Mutating a minibinder against a streptococcal PEGA domain-containing protein

The starting design is a 76-residue minibinder that rests its first two helices against loops of a PEGA domain-containing protein from Streptococcus. All structures and binding effects described here are computed, and none has been measured.

The target, possibly one domain of the full protein: MSEITVSRQTGLVGVLMKVNVYINGECVANLSKDETVTLPLPEGLDMVKLYVDQRGAFTRSKEVIVKAGQTAVIKASAMKTLLGIFGKILGIPYLSIEVTD

The starting binder: QSEVEDILEESFAPLIDEVARDPGVSDEAKRLVDLAIETMAVKYRAAVAAGADPRDAAEEYRRELRRDIDRILRRQ

Co-folded model of the target and the binder:
Amino acid sequence: MSEITVSRQTGLVGVLMKVNVYINGECVANLSKDETVTLPLPEGLDMVKLYVDQRGAFTRSKEVIVKAGQTAVIKASAMKTLLGIFGKILGIPYLSIEVTD
Amino acid sequence: QSEVEDILEESFAPLIDEVARDPGVSDEAKRLVDLAIETMAVKYRAAVAAGADPRDAAEEYRRELRRDIDRILRRQ
Repeated sequence: MSEITVSRQTGLVGVLMKVNVYINGECVANLSKDETVTLPLPEGLDMVKLYVDQRGAFTRSKEVIVKAGQTAVIKASAMKTLLGIFGKILGIPYLSIEVTD
Repeated sequence: QSEVEDILEESFAPLIDEVARDPGVSDEAKRLVDLAIETMAVKYRAAVAAGADPRDAAEEYRRELRRDIDRILRRQ
């Protein structure tokens, strides 16, 4: 059975709320702080599209491709350029995903 | 994660656990507490960047965070 690993490493960002994990558009997990899960891939697939958000979310991540056996690490990042300056004042982050072997 | 971030997480952990385990805390209050936590983290990082001792700064902002949490919970 093909699987991927998803690990939430968002530190103190949104720490009291869960992060939802979507595989090919379907929510398959809800992760608490620092939680790691192993998720099966749909039958016959060796890769999937994955994104994450938080409930009531302003911060849906960009989609990434995750292949069987890889790990998707969910991180919190600052907004870029202009909103990053604004976010520095308010501390508004966004979620991102790093894929590792 | 840097030692500076580890110190902050360790300092805030008891308060976070308290809120997370309290069934009387609404989802909206949790969102407000999450915002307060992020605000304190920004202040902490700025203080450490300006030369404050990380353990002293974490303790100071933990106390401020406690006050913010108390205000939020009284008004839910």

On the binder's first helix, Leu8 and Glu9 meet target Leu12, Ile16 meets target Val15, and Val19 meets target Leu16. The second helix lines the same loop with Lys30, Arg31, Val33, Asp34 and Ile37. Salt bridges join binder Glu9 to target Lys33 and binder Asp27 to target Arg55. Each mutant is made from, and compared with, the best design so far, called the current lead.

The first mutation is binder Arg31 to Ile. The arginine lies against target Met17, close to the like charge of target Arg55. The change is predicted to boost binding, and the mutant becomes the current lead. Ile31 touches target Met17, Arg55 and Gly56, so it probably relieves charge repulsion while supplying a compact nonpolar surface.

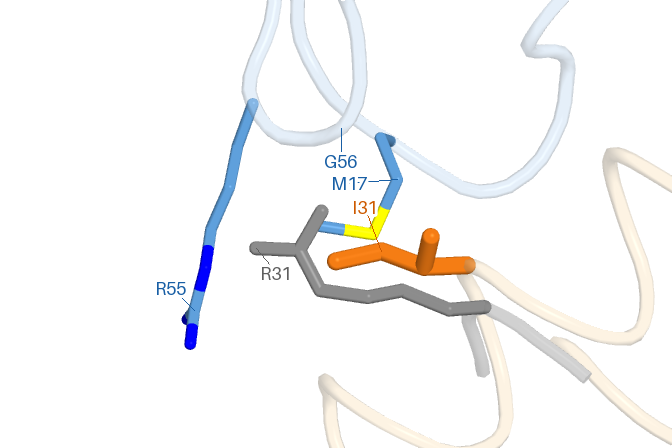
Binder Arg31 to Ile, with the old side chain in gray, the new one in orange, and target Met17, Arg55 and Gly56 in blue. These views use one predicted model apiece and draw its polar contacts as dashes; the text follows the consensus of the predictions, so the two can differ.

Two second-helix mutations come together, Asp34 to Asn and Leu35 to Met. Binder Asp34 touches target Gly14 and Leu16 and hydrogen-bonds to the backbone of Val15 and Leu16, while Leu35 grazes target Gly91. The pair is expected to help, and both are carried forward. Asn34 retains the aspartate's contacts, and Met35 only brushes target Leu90, Gly91 and Ile92. A neutral amide may be easier to bury than a charge, but neither mutation can be credited separately.

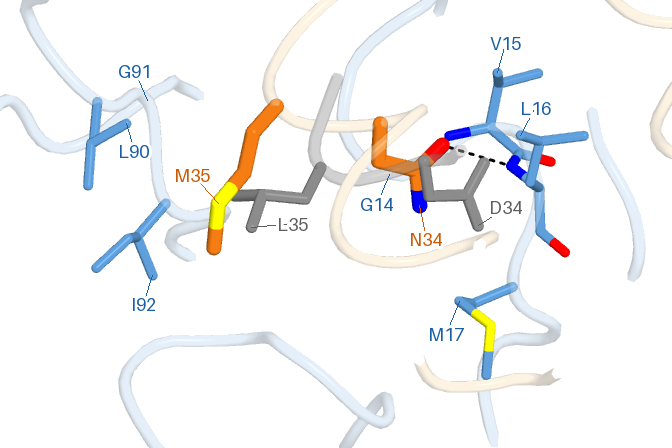
Binder Asp34 to Asn and Leu35 to Met, with target Gly14 through Met17 and Leu90 through Ile92.

Binder Val33, which rests against target Leu16, changes to Ile. Predicted binding is about the same, so the current lead stands. Isoleucine meets the same leucine, and its extra carbon finds no new partner.

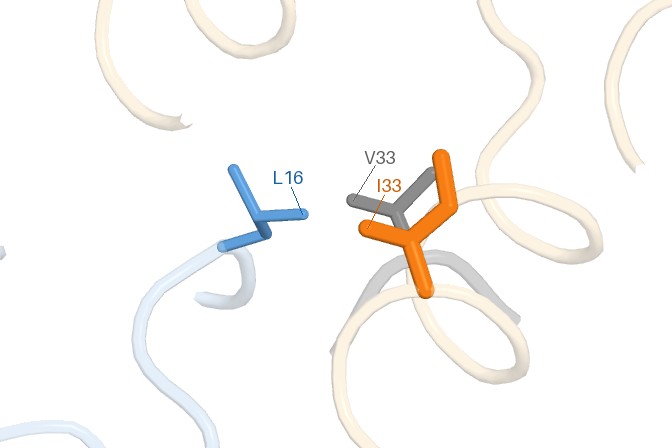
Binder Val33 to Ile, beside target Leu16.

Binder Asn34 to Glu replaces the amide that bonds to the backbone of target Val15 and Leu16. This is expected to hurt, and asparagine stays. Glu34 bonds to the backbone of target Leu16 and Met17 and forms a salt bridge with Arg55. The binder shifts, and its Asp27 loses its own bridge to that arginine. The longer side chain seems to pull the interface out of register.

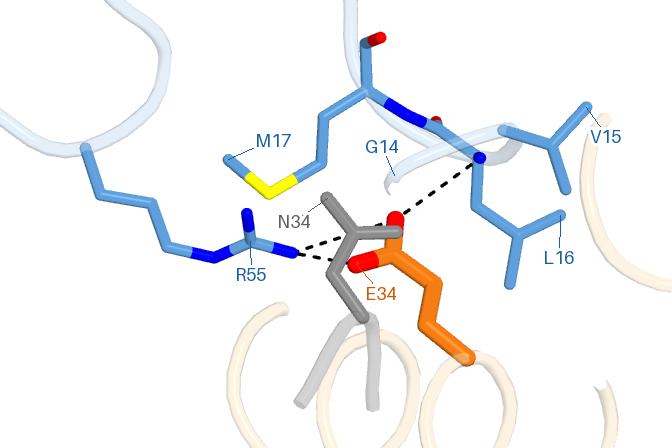
Binder Asn34 to Glu, with target Gly14 through Met17 and Arg55.

Farther along the second helix, Ala41 to Val alters a residue with no lasting target contact. The mutation is predicted to boost binding and joins the current lead. Val41 reaches both target Leu12 in the loop and Ala78 on a strand, plausibly filling a gap between them. Binder Phe12 now meets target Leu12, binder Asn34 gains a backbone hydrogen bond to target Gly14, and binder Glu38 trades target Ala78 for Val13.

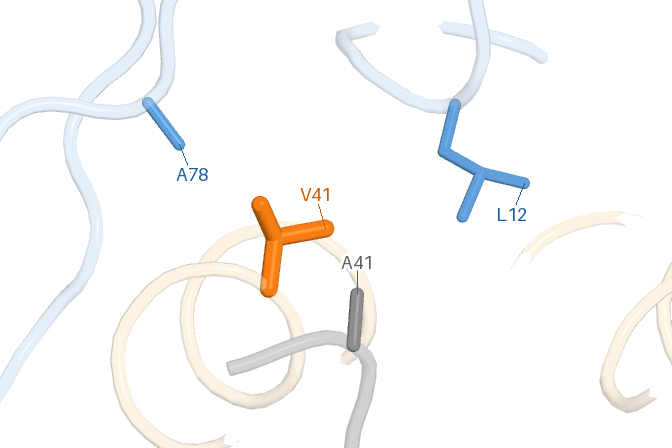
Binder Ala41 to Val, with target Leu12 and Ala78.

Binder Val33 to Trp puts an aromatic side chain where valine meets target Leu16. The prediction is diminished binding, and the mutant is set aside. Trp33 still touches that leucine, but although some contacts appear elsewhere, binder Ile31 parts from target Met17 and Arg55. A position that tolerates isoleucine may lack room for tryptophan without disturbing its neighbors.

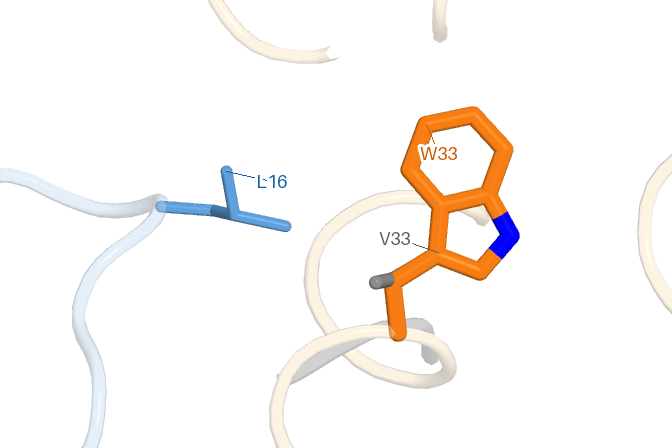
Binder Val33 to Trp, beside target Leu16.

On the first helix, Glu9 to Arg reverses the charge of a residue that touches target Leu12 and pairs with target Lys33. Binding is expected to change little, and Glu9 remains. Arg9 keeps the leucine contact without the salt bridge, suggesting that the bridge contributes little, as is common for charge pairs exposed to water.

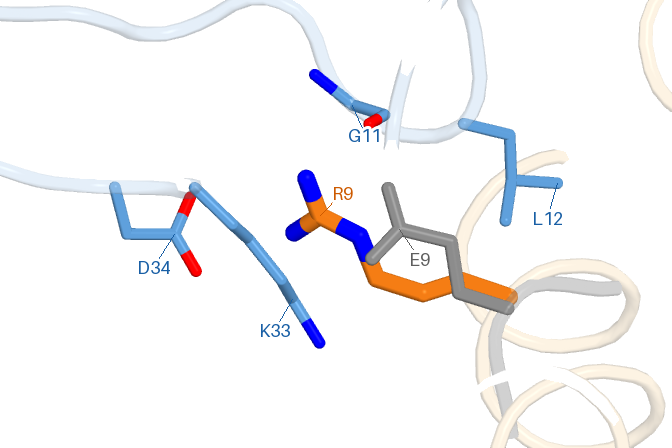
Binder Glu9 to Arg, with the target's Gly11, Leu12, Lys33 and Asp34.

Binder Lys30 lies along target Leu16 and Met17, and the next mutation is Lys30 to Tyr. It is predicted to diminish binding sharply and is dropped. Tyr30 touches the same residues, while binder Glu28 loses a salt bridge to target Arg55, Ile31 leaves target Gly56, and Asn34 loses its bond to target Gly14. A rigid ring may fit poorly here, though these changes do not clearly explain so large an effect.

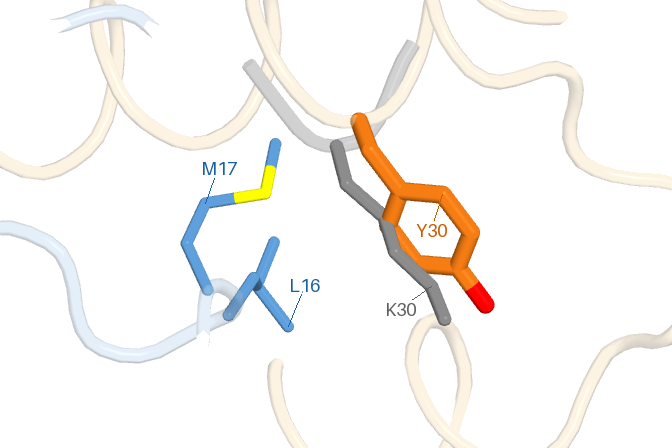
Binder Lys30 to Tyr, with target Leu16 and Met17.

Binder Lys30 to Leu offers the lysine's partners, target Leu16 and Met17, a branched nonpolar side chain. This is expected to hurt, so lysine is retained. Leu30 keeps both contacts, but the binder again loses the Glu28 salt bridge and the bond from Asn34 to target Gly14. Lysine's flexibility or charge may matter, since neither replacement offers these.

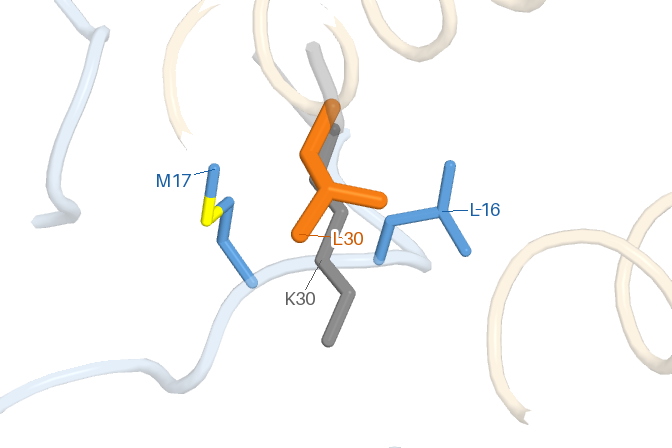
Binder Lys30 to Leu, with target Leu16 and Met17.

Binder Glu9 to Lys revisits the glutamate that contacts target Leu12 and Lys33. The predicted effect is negligible, leaving the current lead in place. Lys9 still touches the leucine, and binder Asp17 takes over the pairing with target Lys33, perhaps compensating for the lost bridge. Position 9 appears to accept either charge.

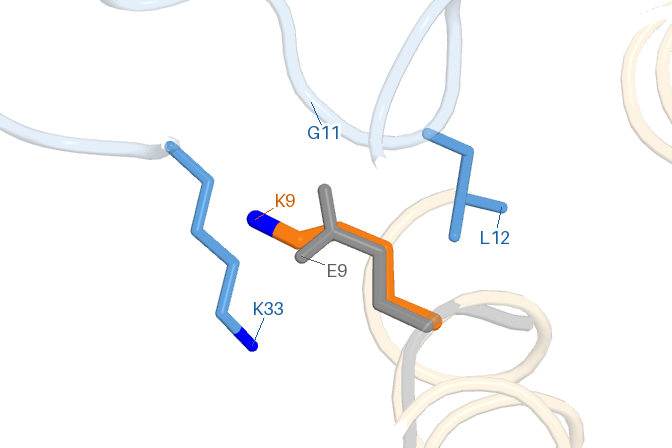
Binder Glu9 to Lys, with target Gly11, Leu12 and Lys33.

The second-helix mutation Val42 to Ala changes a residue seated against the target's strands at Ala78, Lys80 and Gly91. Diminished binding is predicted, and valine stays. Ala42 makes no persistent contact, binder Val41 loses target Ala78, and binder Phe12 and Ile37 lose target Leu12. New contacts with target Lys88, Ile89 and Leu90 apparently cannot compensate, which suggests that Val42 helps seat the surrounding interface.

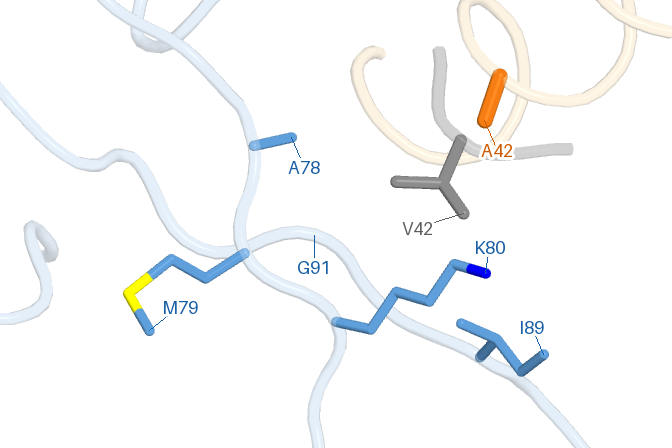
Binder Val42 to Ala, with target Ala78, Met79, Lys80, Ile89 and Gly91.

Binder Val33 to Ile comes up again, now alongside Val41, with the original valine still against target Leu16. It is expected neither to help nor to hurt, and is not adopted. Ile33 preserves that contact and adds nothing, just as it does in the earlier background.

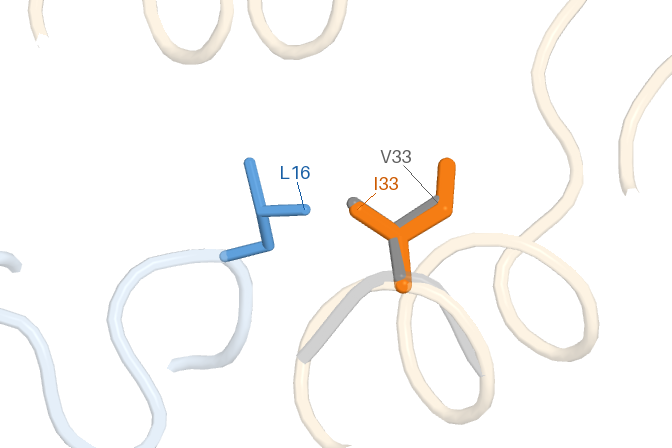
Binder Val33 to Ile, shown with target Leu16.

Binder Asp27 to Trp replaces a second-helix residue that forms a salt bridge with target Arg55. Predicted binding holds roughly level, and the current lead is unchanged. Trp27 lies against target Met17 and Arg55, while binder Glu28 and Ile31 lose touch with that arginine. The new packing, including contacts elsewhere with target Met79 and Thr81, may simply offset the losses.

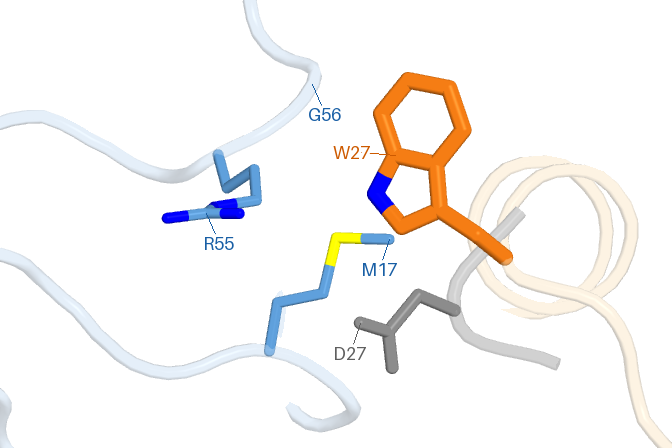
Binder Asp27 to Trp, with target Met17, Arg55 and Gly56.

With Val42 to Phe, the binder presents a ring where valine touches target Ala78, Lys80 and Gly91. The substitution is expected to hurt and is not kept. Phe42 reaches target Lys80 and Gly91, but neither it nor binder Val41 meets Ala78. Together with the alanine result, this points to a size preference: alanine seems too short, while phenylalanine may prop the helix away.

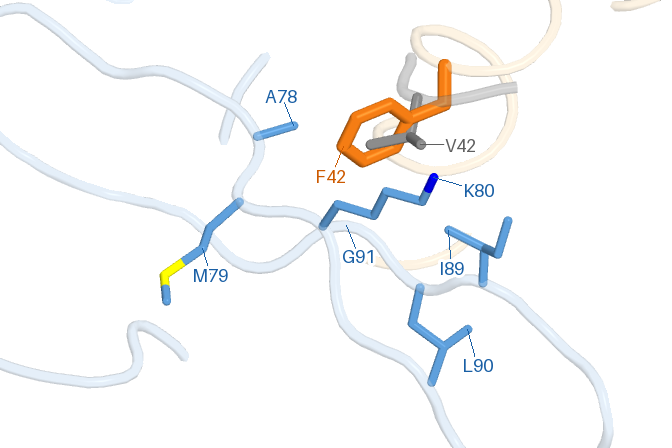
Binder Val42 to Phe, with target Ala78 through Lys80 and Ile89 through Gly91.

The next mutant combines Ala20 to Leu on the first helix with Glu38 to His on the second. Ala20 only skims target Leu16, whereas Glu38 touches target Val13, Gly91 and Pro93 and hydrogen-bonds to the Gly14 backbone. Together the mutations are predicted to diminish binding, and neither is retained. Leu20 settles against target Leu16. His38 touches target Ala78 and Gly91 but lacks the backbone bond, and binder Thr39 loses its own bond to target Gly91. Disruption around position 38 is a plausible cause, although the leucine cannot be ruled out.

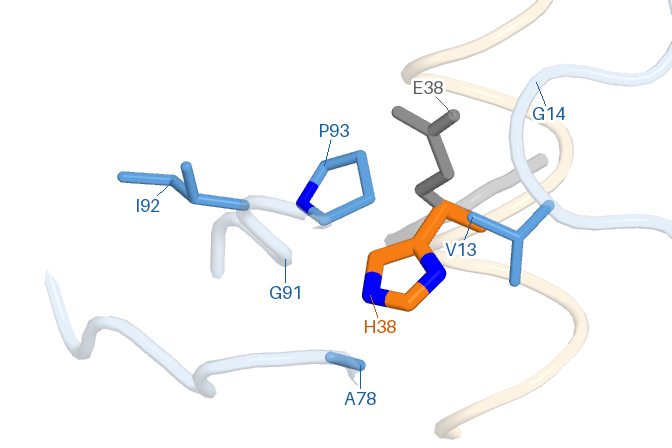
Binder Glu38 to His, with target Val13, Gly14, Ala78 and Gly91 through Pro93.

Binder Arg45 to Ser shortens a second-helix residue in glancing contact with target Ala78. No appreciable change in binding is predicted, so arginine remains. Ser45 has no stable target contact, and the position probably lies outside the working interface. The bond from binder Asn34 to target Gly14 disappears here too, so its loss alone is a poor explanation for the earlier setbacks.

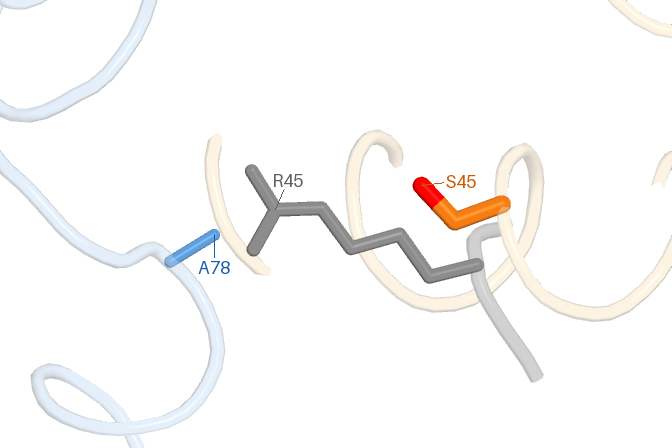
Binder Arg45 to Ser, with target Ala78.

Binder Asn34 to Ser puts a hydroxyl in place of the amide that bonds to the backbone of target Gly14, Val15 and Leu16. The mutation is expected to hurt badly and is discarded. Ser34 scarcely reaches those residues, and the hydrogen bonds are gone. Serine is polar, but it is probably too short to span the distance from helix to loop.

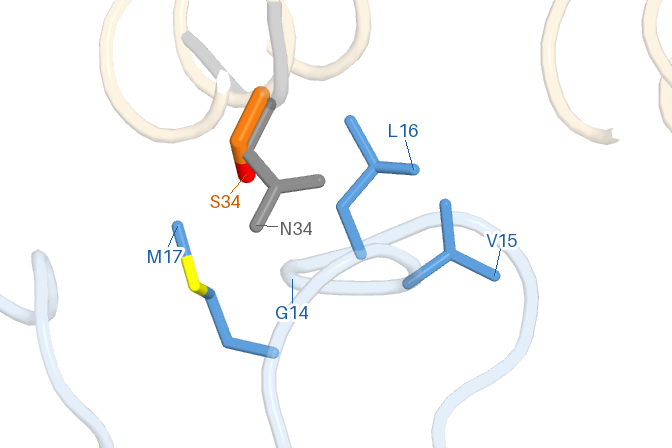
Binder Asn34 to Ser, with target Gly14 through Met17.

In Asn34 to Met, the binder exchanges that same backbone-bonding amide for a flexible nonpolar chain. This is predicted to diminish binding, and the current lead keeps asparagine. Met34 lies against target Gly14, Leu16 and Met17 without hydrogen-bonding to them. It likely covers polar backbone groups while leaving them unpartnered, though its packing may explain why it fares less poorly than serine.

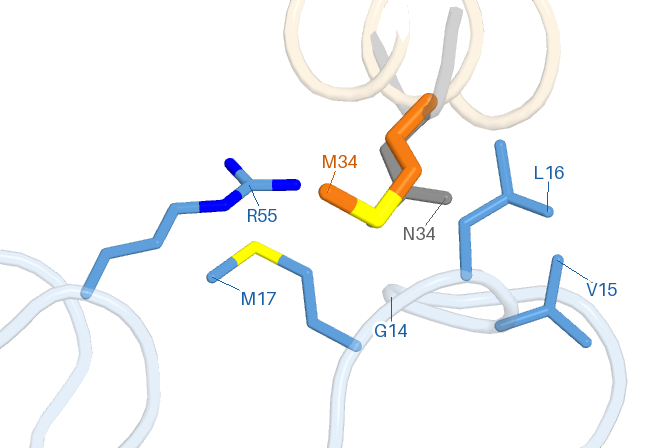
Binder Asn34 to Met, with target Gly14 through Met17 and Arg55.

Binder Arg45 to Gln places a neutral amide where arginine brushes target Ala78. Binding is expected to stay much the same, and the mutation is not carried forward. Like serine, Gln45 makes no sustained contact. Binder Glu28 loses its salt bridge to target Arg55, suggesting that this pairing is also dispensable.

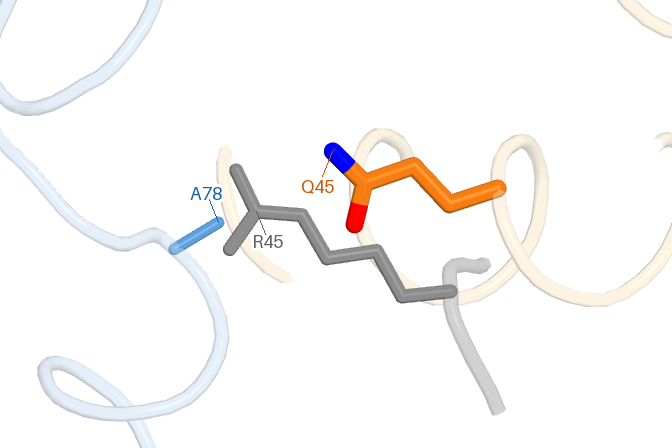
Binder Arg45 to Gln, with target Ala78.

The best design overall carries Arg31 to Ile, Asp34 to Asn, Leu35 to Met and Ala41 to Val. It is predicted to bind far better than the starting design, and its interface is modelled with confidence.

Its sequence: QSEVEDILEESFAPLIDEVARDPGVSDEAKILVNMAIETMVVKYRAAVAAGADPRDAAEEYRRELRRDIDRILRRQ

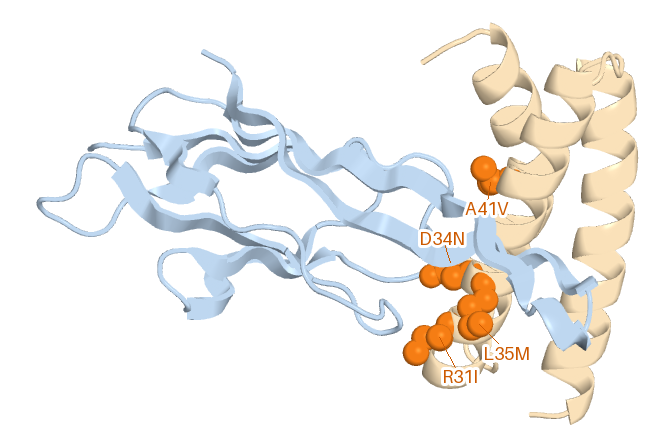
The whole final complex, with the target in pale blue, the binder in pale orange, and side chains that differ from the start as orange spheres.

The predictions favor a binder whose second helix follows the target loop from Leu12 to Met17 and reaches the neighboring strands, with the first helix adding nonpolar cover over target Leu12, Val15 and Leu16. At the center, binder position 34 needs a side chain of suitable length to hydrogen-bond to the loop backbone. Asparagine serves, and aspartate makes similar contacts, while glutamate, methionine and especially serine are disfavored. Binder Glu38 and Thr39 also bond to the target backbone, though neither is tested alone.

Around this polar center, the predictions favor modestly sized nonpolar residues on the binder: isoleucine at 31 in place of a positive charge beside target Arg55, valine or isoleucine at 33, and valine at 41 and 42. Position 30 is best left as lysine, with leucine disfavored despite its nonpolar neighbors. Positions 9, 27 and 45 tolerate the replacements tried without predicted gain. The changes to avoid are aromatic rings at 30, 33 or 42, trimming 42 to alanine, and removing or displacing the backbone hydrogen bonds made from position 34.